# Nanobody variants against a Deinococcus DUF7669 protein

The target is a DUF7669 domain-containing protein from an unclassified Deinococcus.

Target sequence: MTYRDEILDVVRDLVRDRPTRQFTLAEVIVEMQERGSACKIPTINTYVSSMMCVNAPRHRRKQYADFERVGPGQYRLL

Starting nanobody, numbered sequentially along the chain: EVQLVESGGGLVQPGRSLTLSCAASGFTFSRFLMTWYRQAPGKQRELVAFIFRDATIYADSVKGRFTISRDNAKNSIYLQMNSLRPEDTALYYCAAIKRSAPGDLGFIEYWGQGTQVTVSS

This is the structural model for those sequences.
Amino acid sequence: MTYRDEILDVVRDLVRDRPTRQFTLAEVIVEMQERGSACKIPTINTYVSSMMCVNAPRHRRKQYADFERVGPGQYRLL
Amino acid sequence: EVQLVESGGGLVQPGRSLTLSCAASGFTFSRFLMTWYRQAPGKQRELVAFIFRDATIYADSVKGRFTISRDNAKNSIYLQMNSLRPEDTALYYCAAIKRSAPGDLGFIEYWGQGTQVTVSS
């Protein structure tokens, strides 16, 4: 299981009952830590805010179309 | 009752430094993810930095200039702001978040009211 997969599992659980499908970076970090993930907090940040985010700032690396940034530290599961 | 109270804001010249404080009461500070946010007039709120246990994260715009720290004995977090620029002018406020309970995907969130930082000649 990759760190991306762990983050997606967490996000799916967080937004399961949320009509907006929105979550925050802080929620993902707290939940990943609660589950005992080996993924370091700076790595979680890079994944959520950049690599997995379709509308991350141009200077950031993007690889996956998992999330859309909808506010400061706030995202939506696509 | 839970309270977060920010202090240390003020008017400073560009290139100077300022230290903000956020004091917490009414809860066990060390179990929360603590965040500094800022909001300038007419702008969206911006995440500045957060601290959880020993890990810290900074916004790109402040990395290398700002340092967040925690003092559990004083139940406080700090934001050391160096090399201040006019674009750092904003209302700075802190927030705290944690899980509400095991097996419950809900969160508890507390917010301060903020302290003003103005960087101007």

Every structure and every binding outcome here comes from prediction, and none from measurement.

## CDR3 and CDR1 along the target's helices

Once F107Y is made, the binder is predicted to grip the target more loosely than the starting design does. Binder F107, in CDR3, lays its ring against target L14, E27 and V30. Tyrosine adds only a hydroxyl, which may be hard to accommodate among these side chains, but the mutant cannot be placed on the target reliably, so its contacts are unknown. The starting sequence remains the working design.

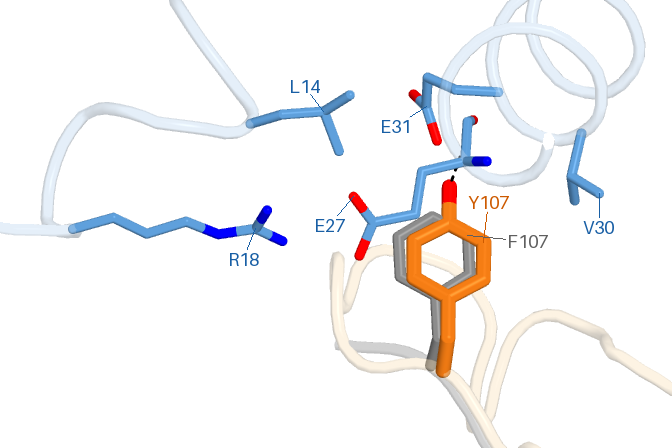
F107Y beside target L14, R18, E27, V30 and E31, with the old side chain in gray, the new one in orange and target residues in blue. Each close-up shows one of several predicted models, with close polar atoms joined by dashes; the text follows the consensus of the predictions, so the two can differ.

In the L105P mutant, the binder's predicted hold on the target is essentially unchanged. Binder L105, also in CDR3, rests against target D13, whereas proline makes no lasting contact. A leucine probably gains little from lying beside a charged aspartate, which would explain why the contact is dispensable. The swap is not carried forward.

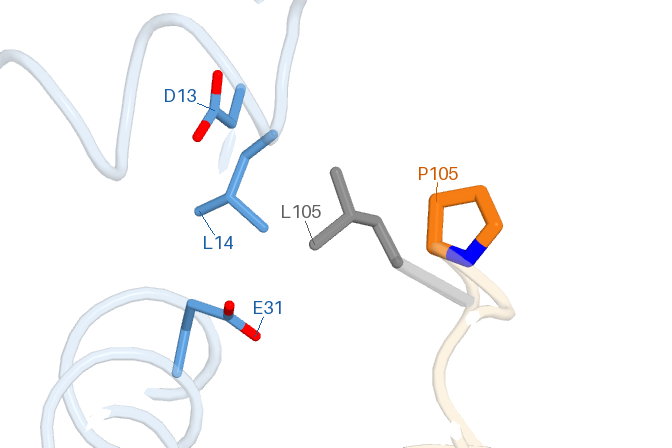
L105P with target D13, L14 and E31.

Predicted binding with L33Y/F107Y worsens. Binder L33, in CDR1, meets a nonpolar patch of target A26, I29 and V30, and shares V30 with binder F107. Both positions now carry a larger side chain with a polar tip, and no dependable bound arrangement emerges. F107Y is unfavorable alone, so this pair says little about L33Y itself.

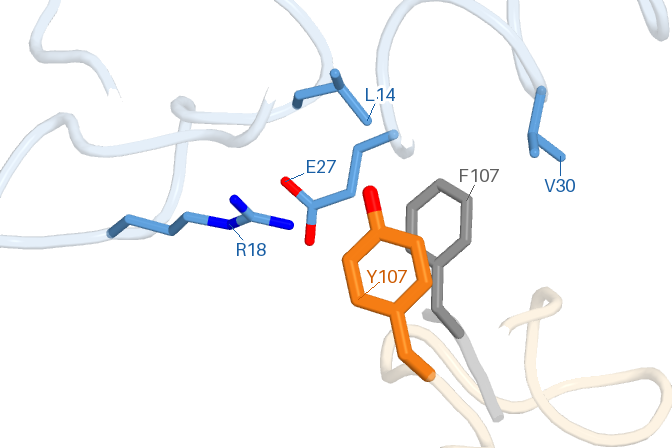
F107Y in the L33Y/F107Y mutant, laid onto the earlier design's pose, with target L14, R18, E27 and V30.

## CDR2 and the shared nonpolar surface

If the binder is edited by A55V, it is expected to bind the target far less strongly. Binder A55, in CDR2, sets its single methyl group against target I41. Valine is also nonpolar, but it branches right next to the backbone and needs more room. Crowding against the target or distortion of the loop is a plausible cause, although the mutant's placement is too uncertain to show either.

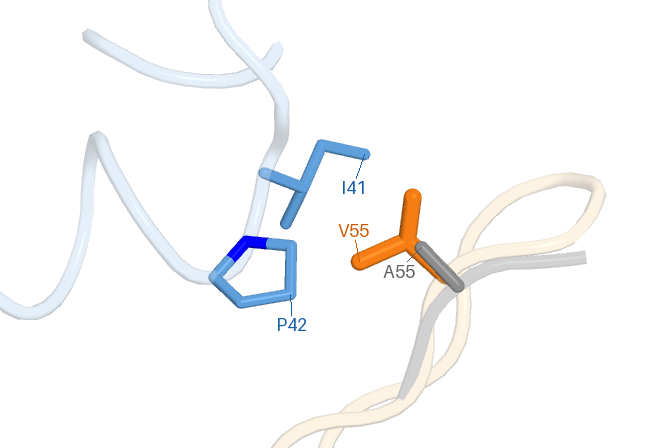
A55V laid onto the earlier design's pose, with target I41 and P42.

Once L33Y/F50E is made, the modelled grip is far looser than that of the working design. Binder F50, in CDR2, covers target L25, I29 and I41, next to the patch under binder L33. Glutamate would bring a negative charge to three side chains that cannot compensate for it, while tyrosine adds bulk nearby. That is a reasonable reading, but there is no trustworthy model of this complex and neither swap is tested alone.

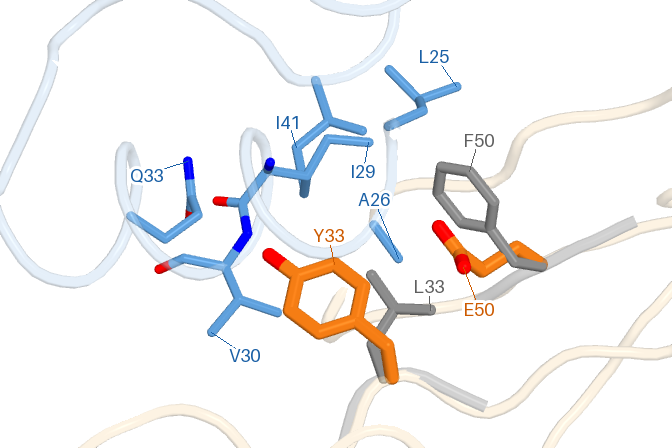
L33Y/F50E laid onto the earlier design's pose, with target L25, A26, I29, V30, Q33 and I41.

In the F50Q/F107V mutant, the computed hold is far weaker. The binder gives up two aromatic rings together: polar glutamine replaces the one over target L25, I29 and I41, and short valine replaces the one reaching target L14, E27 and V30. The prediction settles on no clear binding position. Lost nonpolar coverage is a likely cause, though the cost cannot be divided between the sites.

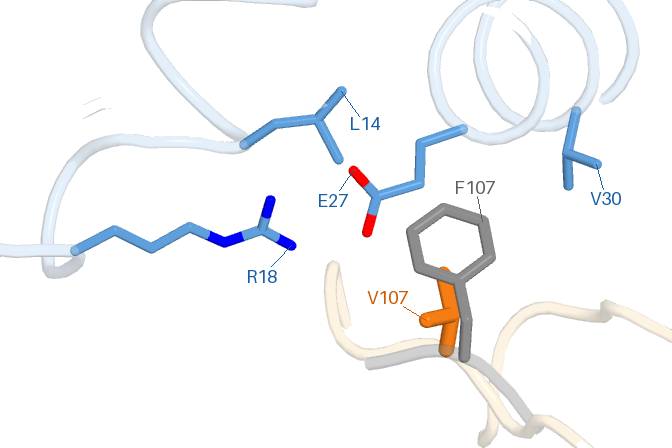
F107V in the F50Q/F107V mutant, with target L14, R18, E27 and V30.

Binding with I57L/F107L is predicted to worsen. Binder I57, in CDR2, lies across target I41, P42 and N45, while binder F107 works at the patch around target L14. Both replacements stay hydrophobic, yet the mutant's position on the target becomes uncertain. This suggests that shape or size matters at one or both positions, beyond simply being nonpolar.

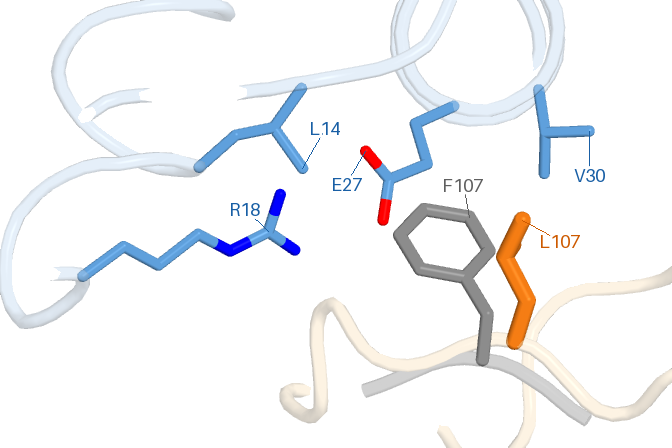
F107L in the I57L/F107L mutant, with target L14, R18, E27 and V30.

## Around target A26, E27 and V30

If the binder carries L33I, it is expected to bind much less strongly. Isoleucine has the same atoms as leucine, with the branch one carbon closer to the backbone. That shape may fit poorly against target A26, I29 and V30, or against neighboring binder residues. With no reliable model of the new contacts, the size of the drop remains unexplained.

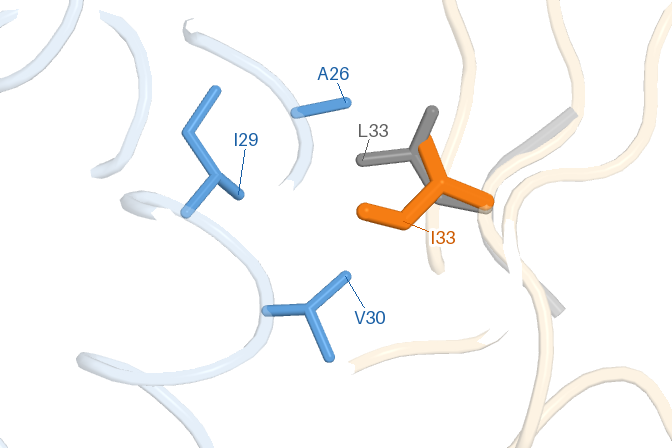
L33I laid onto the earlier design's pose, with target A26, I29 and V30.

Once F107P is made, the binder is predicted to grip far more loosely than the working design. Proline removes the aromatic ring that spans target L14, E27 and V30, and it also restricts the CDR3 backbone. Either effect could contribute, and the mutant cannot be positioned with confidence. Proline is tolerated at binder position 105, so its cost appears to depend on where in the loop it falls.

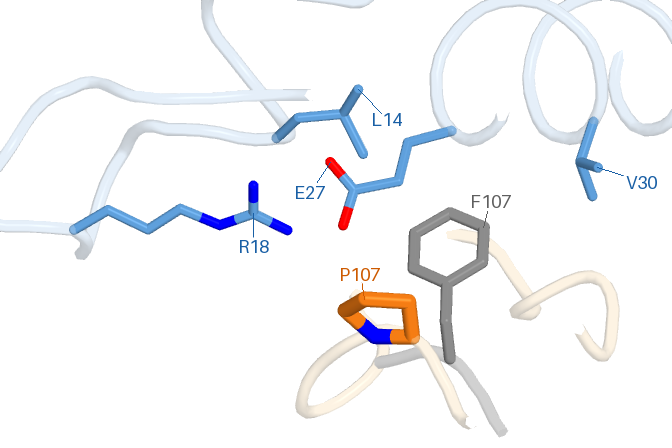
F107P laid onto the earlier design's pose, with target L14, R18, E27 and V30.

In the I97L/D104S mutant, the predicted hold is stronger. Both swaps are in CDR3. Binder I97 only grazes target A26, E27 and V30, whereas L97 sits firmly against A26 and E27. Elsewhere, binder R53 gains a contact with target Q33.

Binder position 104 has no persistent partner before or after, although removing its negative charge could help near an acidic target helix. The closer fit of leucine is the more visible explanation, but the two effects are not separated. Both swaps enter the working design.

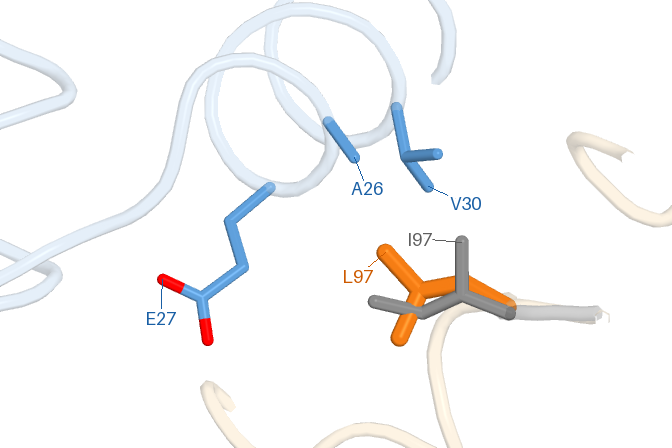
I97L in the I97L/D104S mutant, with target A26, E27 and V30.

Predicted binding with L33V holds at about the level of the new working design. The shorter valine keeps target A26 but no longer reaches I29 or V30. Contacts shift elsewhere too: binder F50, I57 and L105 pick up target A26, I41 and L14, respectively, while binder F52, R53 and R99 let go of target I41, Q33 and V30.

These gains and losses may cancel. Valine branches at the same carbon as isoleucine, so early branching alone is a poor explanation for L33I, though the two swaps are made in different backgrounds. The working design keeps L33.

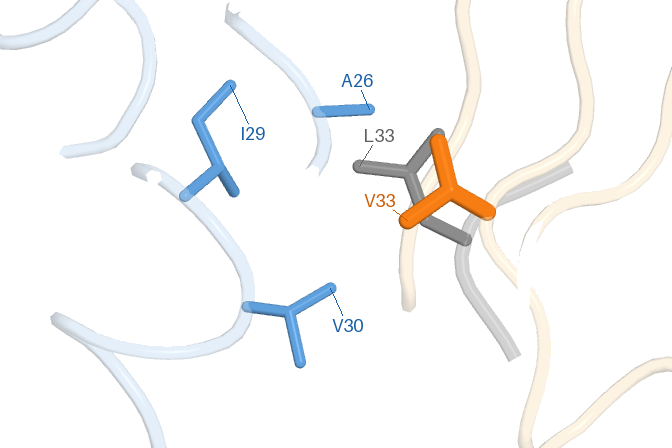
L33V with target A26, I29 and V30.

If the binder is edited by F52L/L97V, it is expected to bind less strongly. Binder F52, in CDR2, bridges target I29, V30, Q33 and I41, and leucine retains only Q33 and I41. In CDR3, V97 loses the contacts with target A26 and E27 and merely brushes V30. Binder I57 gains target I41, but binder R53 loses target Q33. Both smaller side chains withdraw from the same helix, which probably accounts for their joint cost.

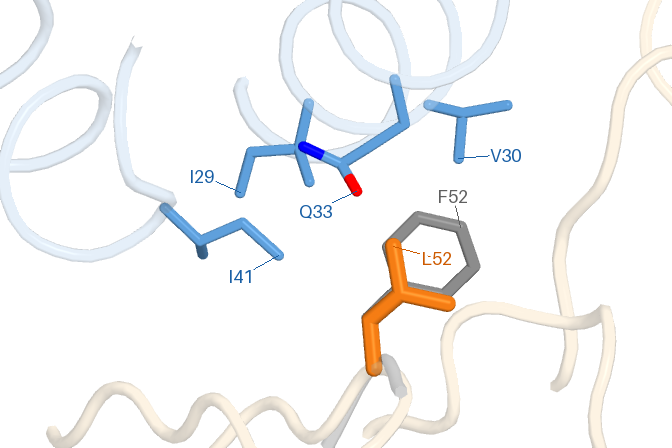
F52L in the F52L/L97V mutant, with target I29, V30, Q33 and I41.

## CDR3 and the target's glutamates

Once R99K is made, the binder is predicted to grip far more tightly than the working design. Binder R99, in CDR3, lies against target V30 and E34 and forms a salt bridge with E31. Lysine keeps all of these and adds a salt bridge to E34, while the backbone of binder G103 gains a hydrogen bond to that same glutamate.

The charge is unchanged, so the benefit probably comes from geometry. Lysine's compact ammonium group may fit between the two carboxylates better than arginine's broad, flat tip. R99K is carried forward.

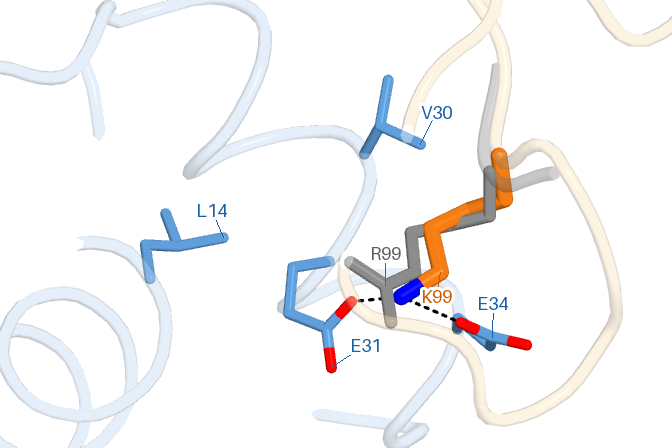
R99K with target L14, V30, E31 and E34.

In the F107H mutant, the modelled hold is far weaker. Histidine still touches target E27 but loses L14 and V30, the two hydrophobic partners of phenylalanine. A ring alone therefore seems insufficient at this position, and the smaller, more polar imidazole is a poor substitute. The working design keeps F107.

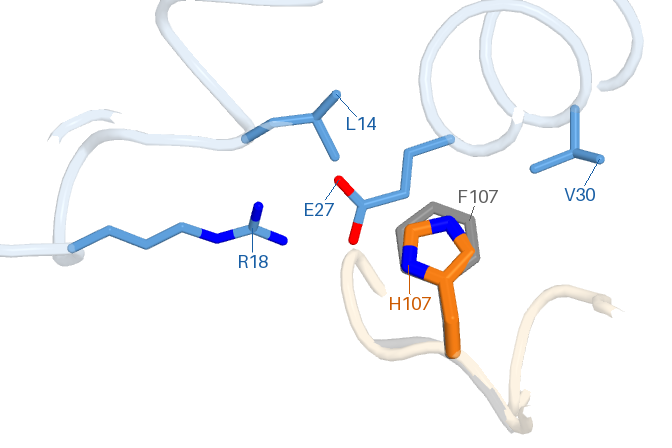
F107H with target L14, R18, E27 and V30.

## Across the CDR2 and CDR3 loops

Computed binding with D54G/K98G improves. Neither binder D54, in CDR2, nor binder K98, in CDR3, makes a sustained contact with the target, and neither glycine does, so the contacts do not explain the result. Glycine allows backbone angles that other residues disfavor and might ease strain in a loop, but this is conjecture. The two swaps join the working design together.

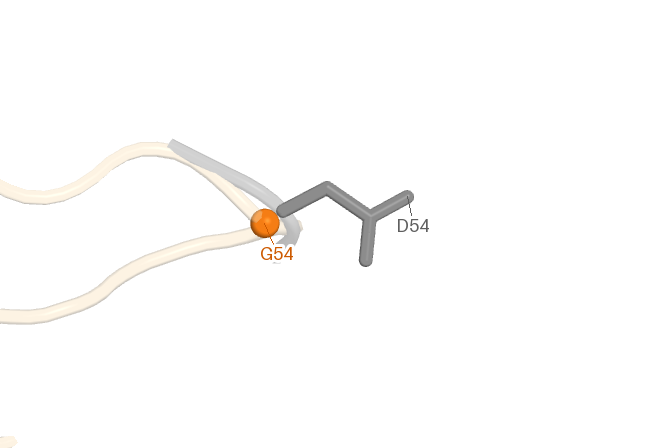
D54G in the D54G/K98G mutant, with no target residue close enough to be drawn.

If the binder takes F50I, it is expected to bind more strongly. In the working design, binder F50 touches target L25 and I29, and isoleucine keeps only L25. However, binder L47, in the framework, now meets target P72, and binder I57 gains target I41. A smaller side chain that is still hydrophobic may let the surrounding surfaces settle closer, outweighing the local loss. F50I is carried forward.

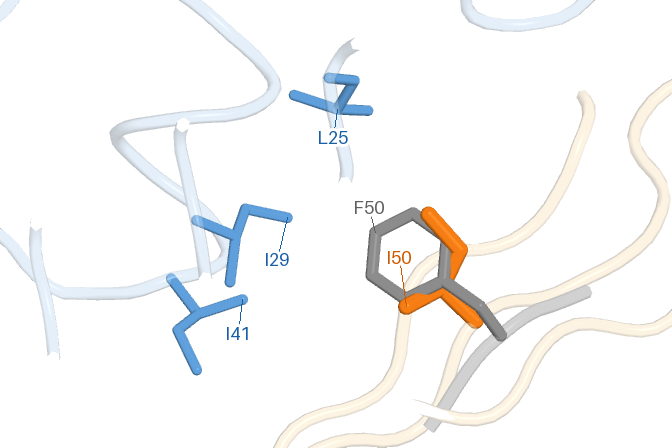
F50I with target L25, I29 and I41.

Once S104H/F107R is made, the predicted grip is looser than that of the working design. Binder position 104 stays peripheral, with serine skimming target E31 and E34 and histidine only E31. Binder R107 stays against target E27 and forms a salt bridge with it, but loses L14 and V30 and brings its positive charge near target R18. Binder L97 gains target V30.

Lost hydrophobic contact and charge repulsion probably outweigh the salt bridge, in keeping with the other swaps at 107, although S104H may contribute. Neither swap is kept.

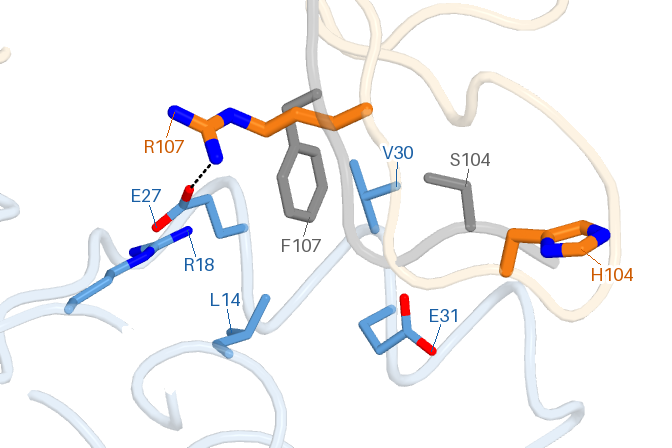
S104H/F107R with target L14, R18, E27, V30 and E31.

## The interface as a whole

The best design of the series carries F50I/D54G/I97L/K98G/R99K/D104S. It is predicted to bind far better than the starting nanobody, and its interface is modelled with confidence.

Final sequence: EVQLVESGGGLVQPGRSLTLSCAASGFTFSRFLMTWYRQAPGKQRELVAIIFRGATIYADSVKGRFTISRDNAKNSIYLQMNSLRPEDTALYYCAALGKSAPGSLGFIEYWGQGTQVTVSS

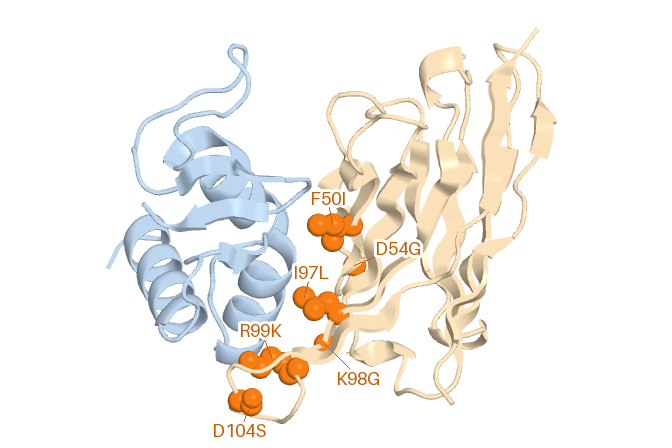
The whole final complex, with the target in pale blue, the binder in pale orange and the side chains that differ from the start as orange spheres.

The predictions favor a binder that covers the target's helical surface at L14, L25, A26, I29, V30 and I41 with closely fitting nonpolar side chains. Binder position 107 prefers phenylalanine, since every mutant that replaces it fares worse. On the binder's CDR2, they favor isoleucine over phenylalanine at 50 and alanine over valine at 55. Binder position 33 suits leucine, with valine tolerated in the one background tried. Binder F52, I57 and L97 also carry the interface, though the evidence for each comes from paired swaps.

Beside this nonpolar core, the clearest predicted gain comes from lysine at binder position 99, paired with target E31 and E34 and supported by the backbone of binder G103. The binder's framework adds R45 and L47 against target P72, and D60 against target H59 and R60, none of them tested by a swap. Binder position 105 can lose its contact at little cost, and glycines at 54 and 98 are favored as a pair.

The swaps to avoid, on these predictions, are isoleucine at binder position 33, valine at 55, any of the tested replacements at 107, smaller side chains at 52 and 97 together, and probably polar or charged residues at 50. Exact shape appears to matter as much as chemical class against this target, because swaps as conservative as A55V, L33I and R99K produce large changes in predicted binding.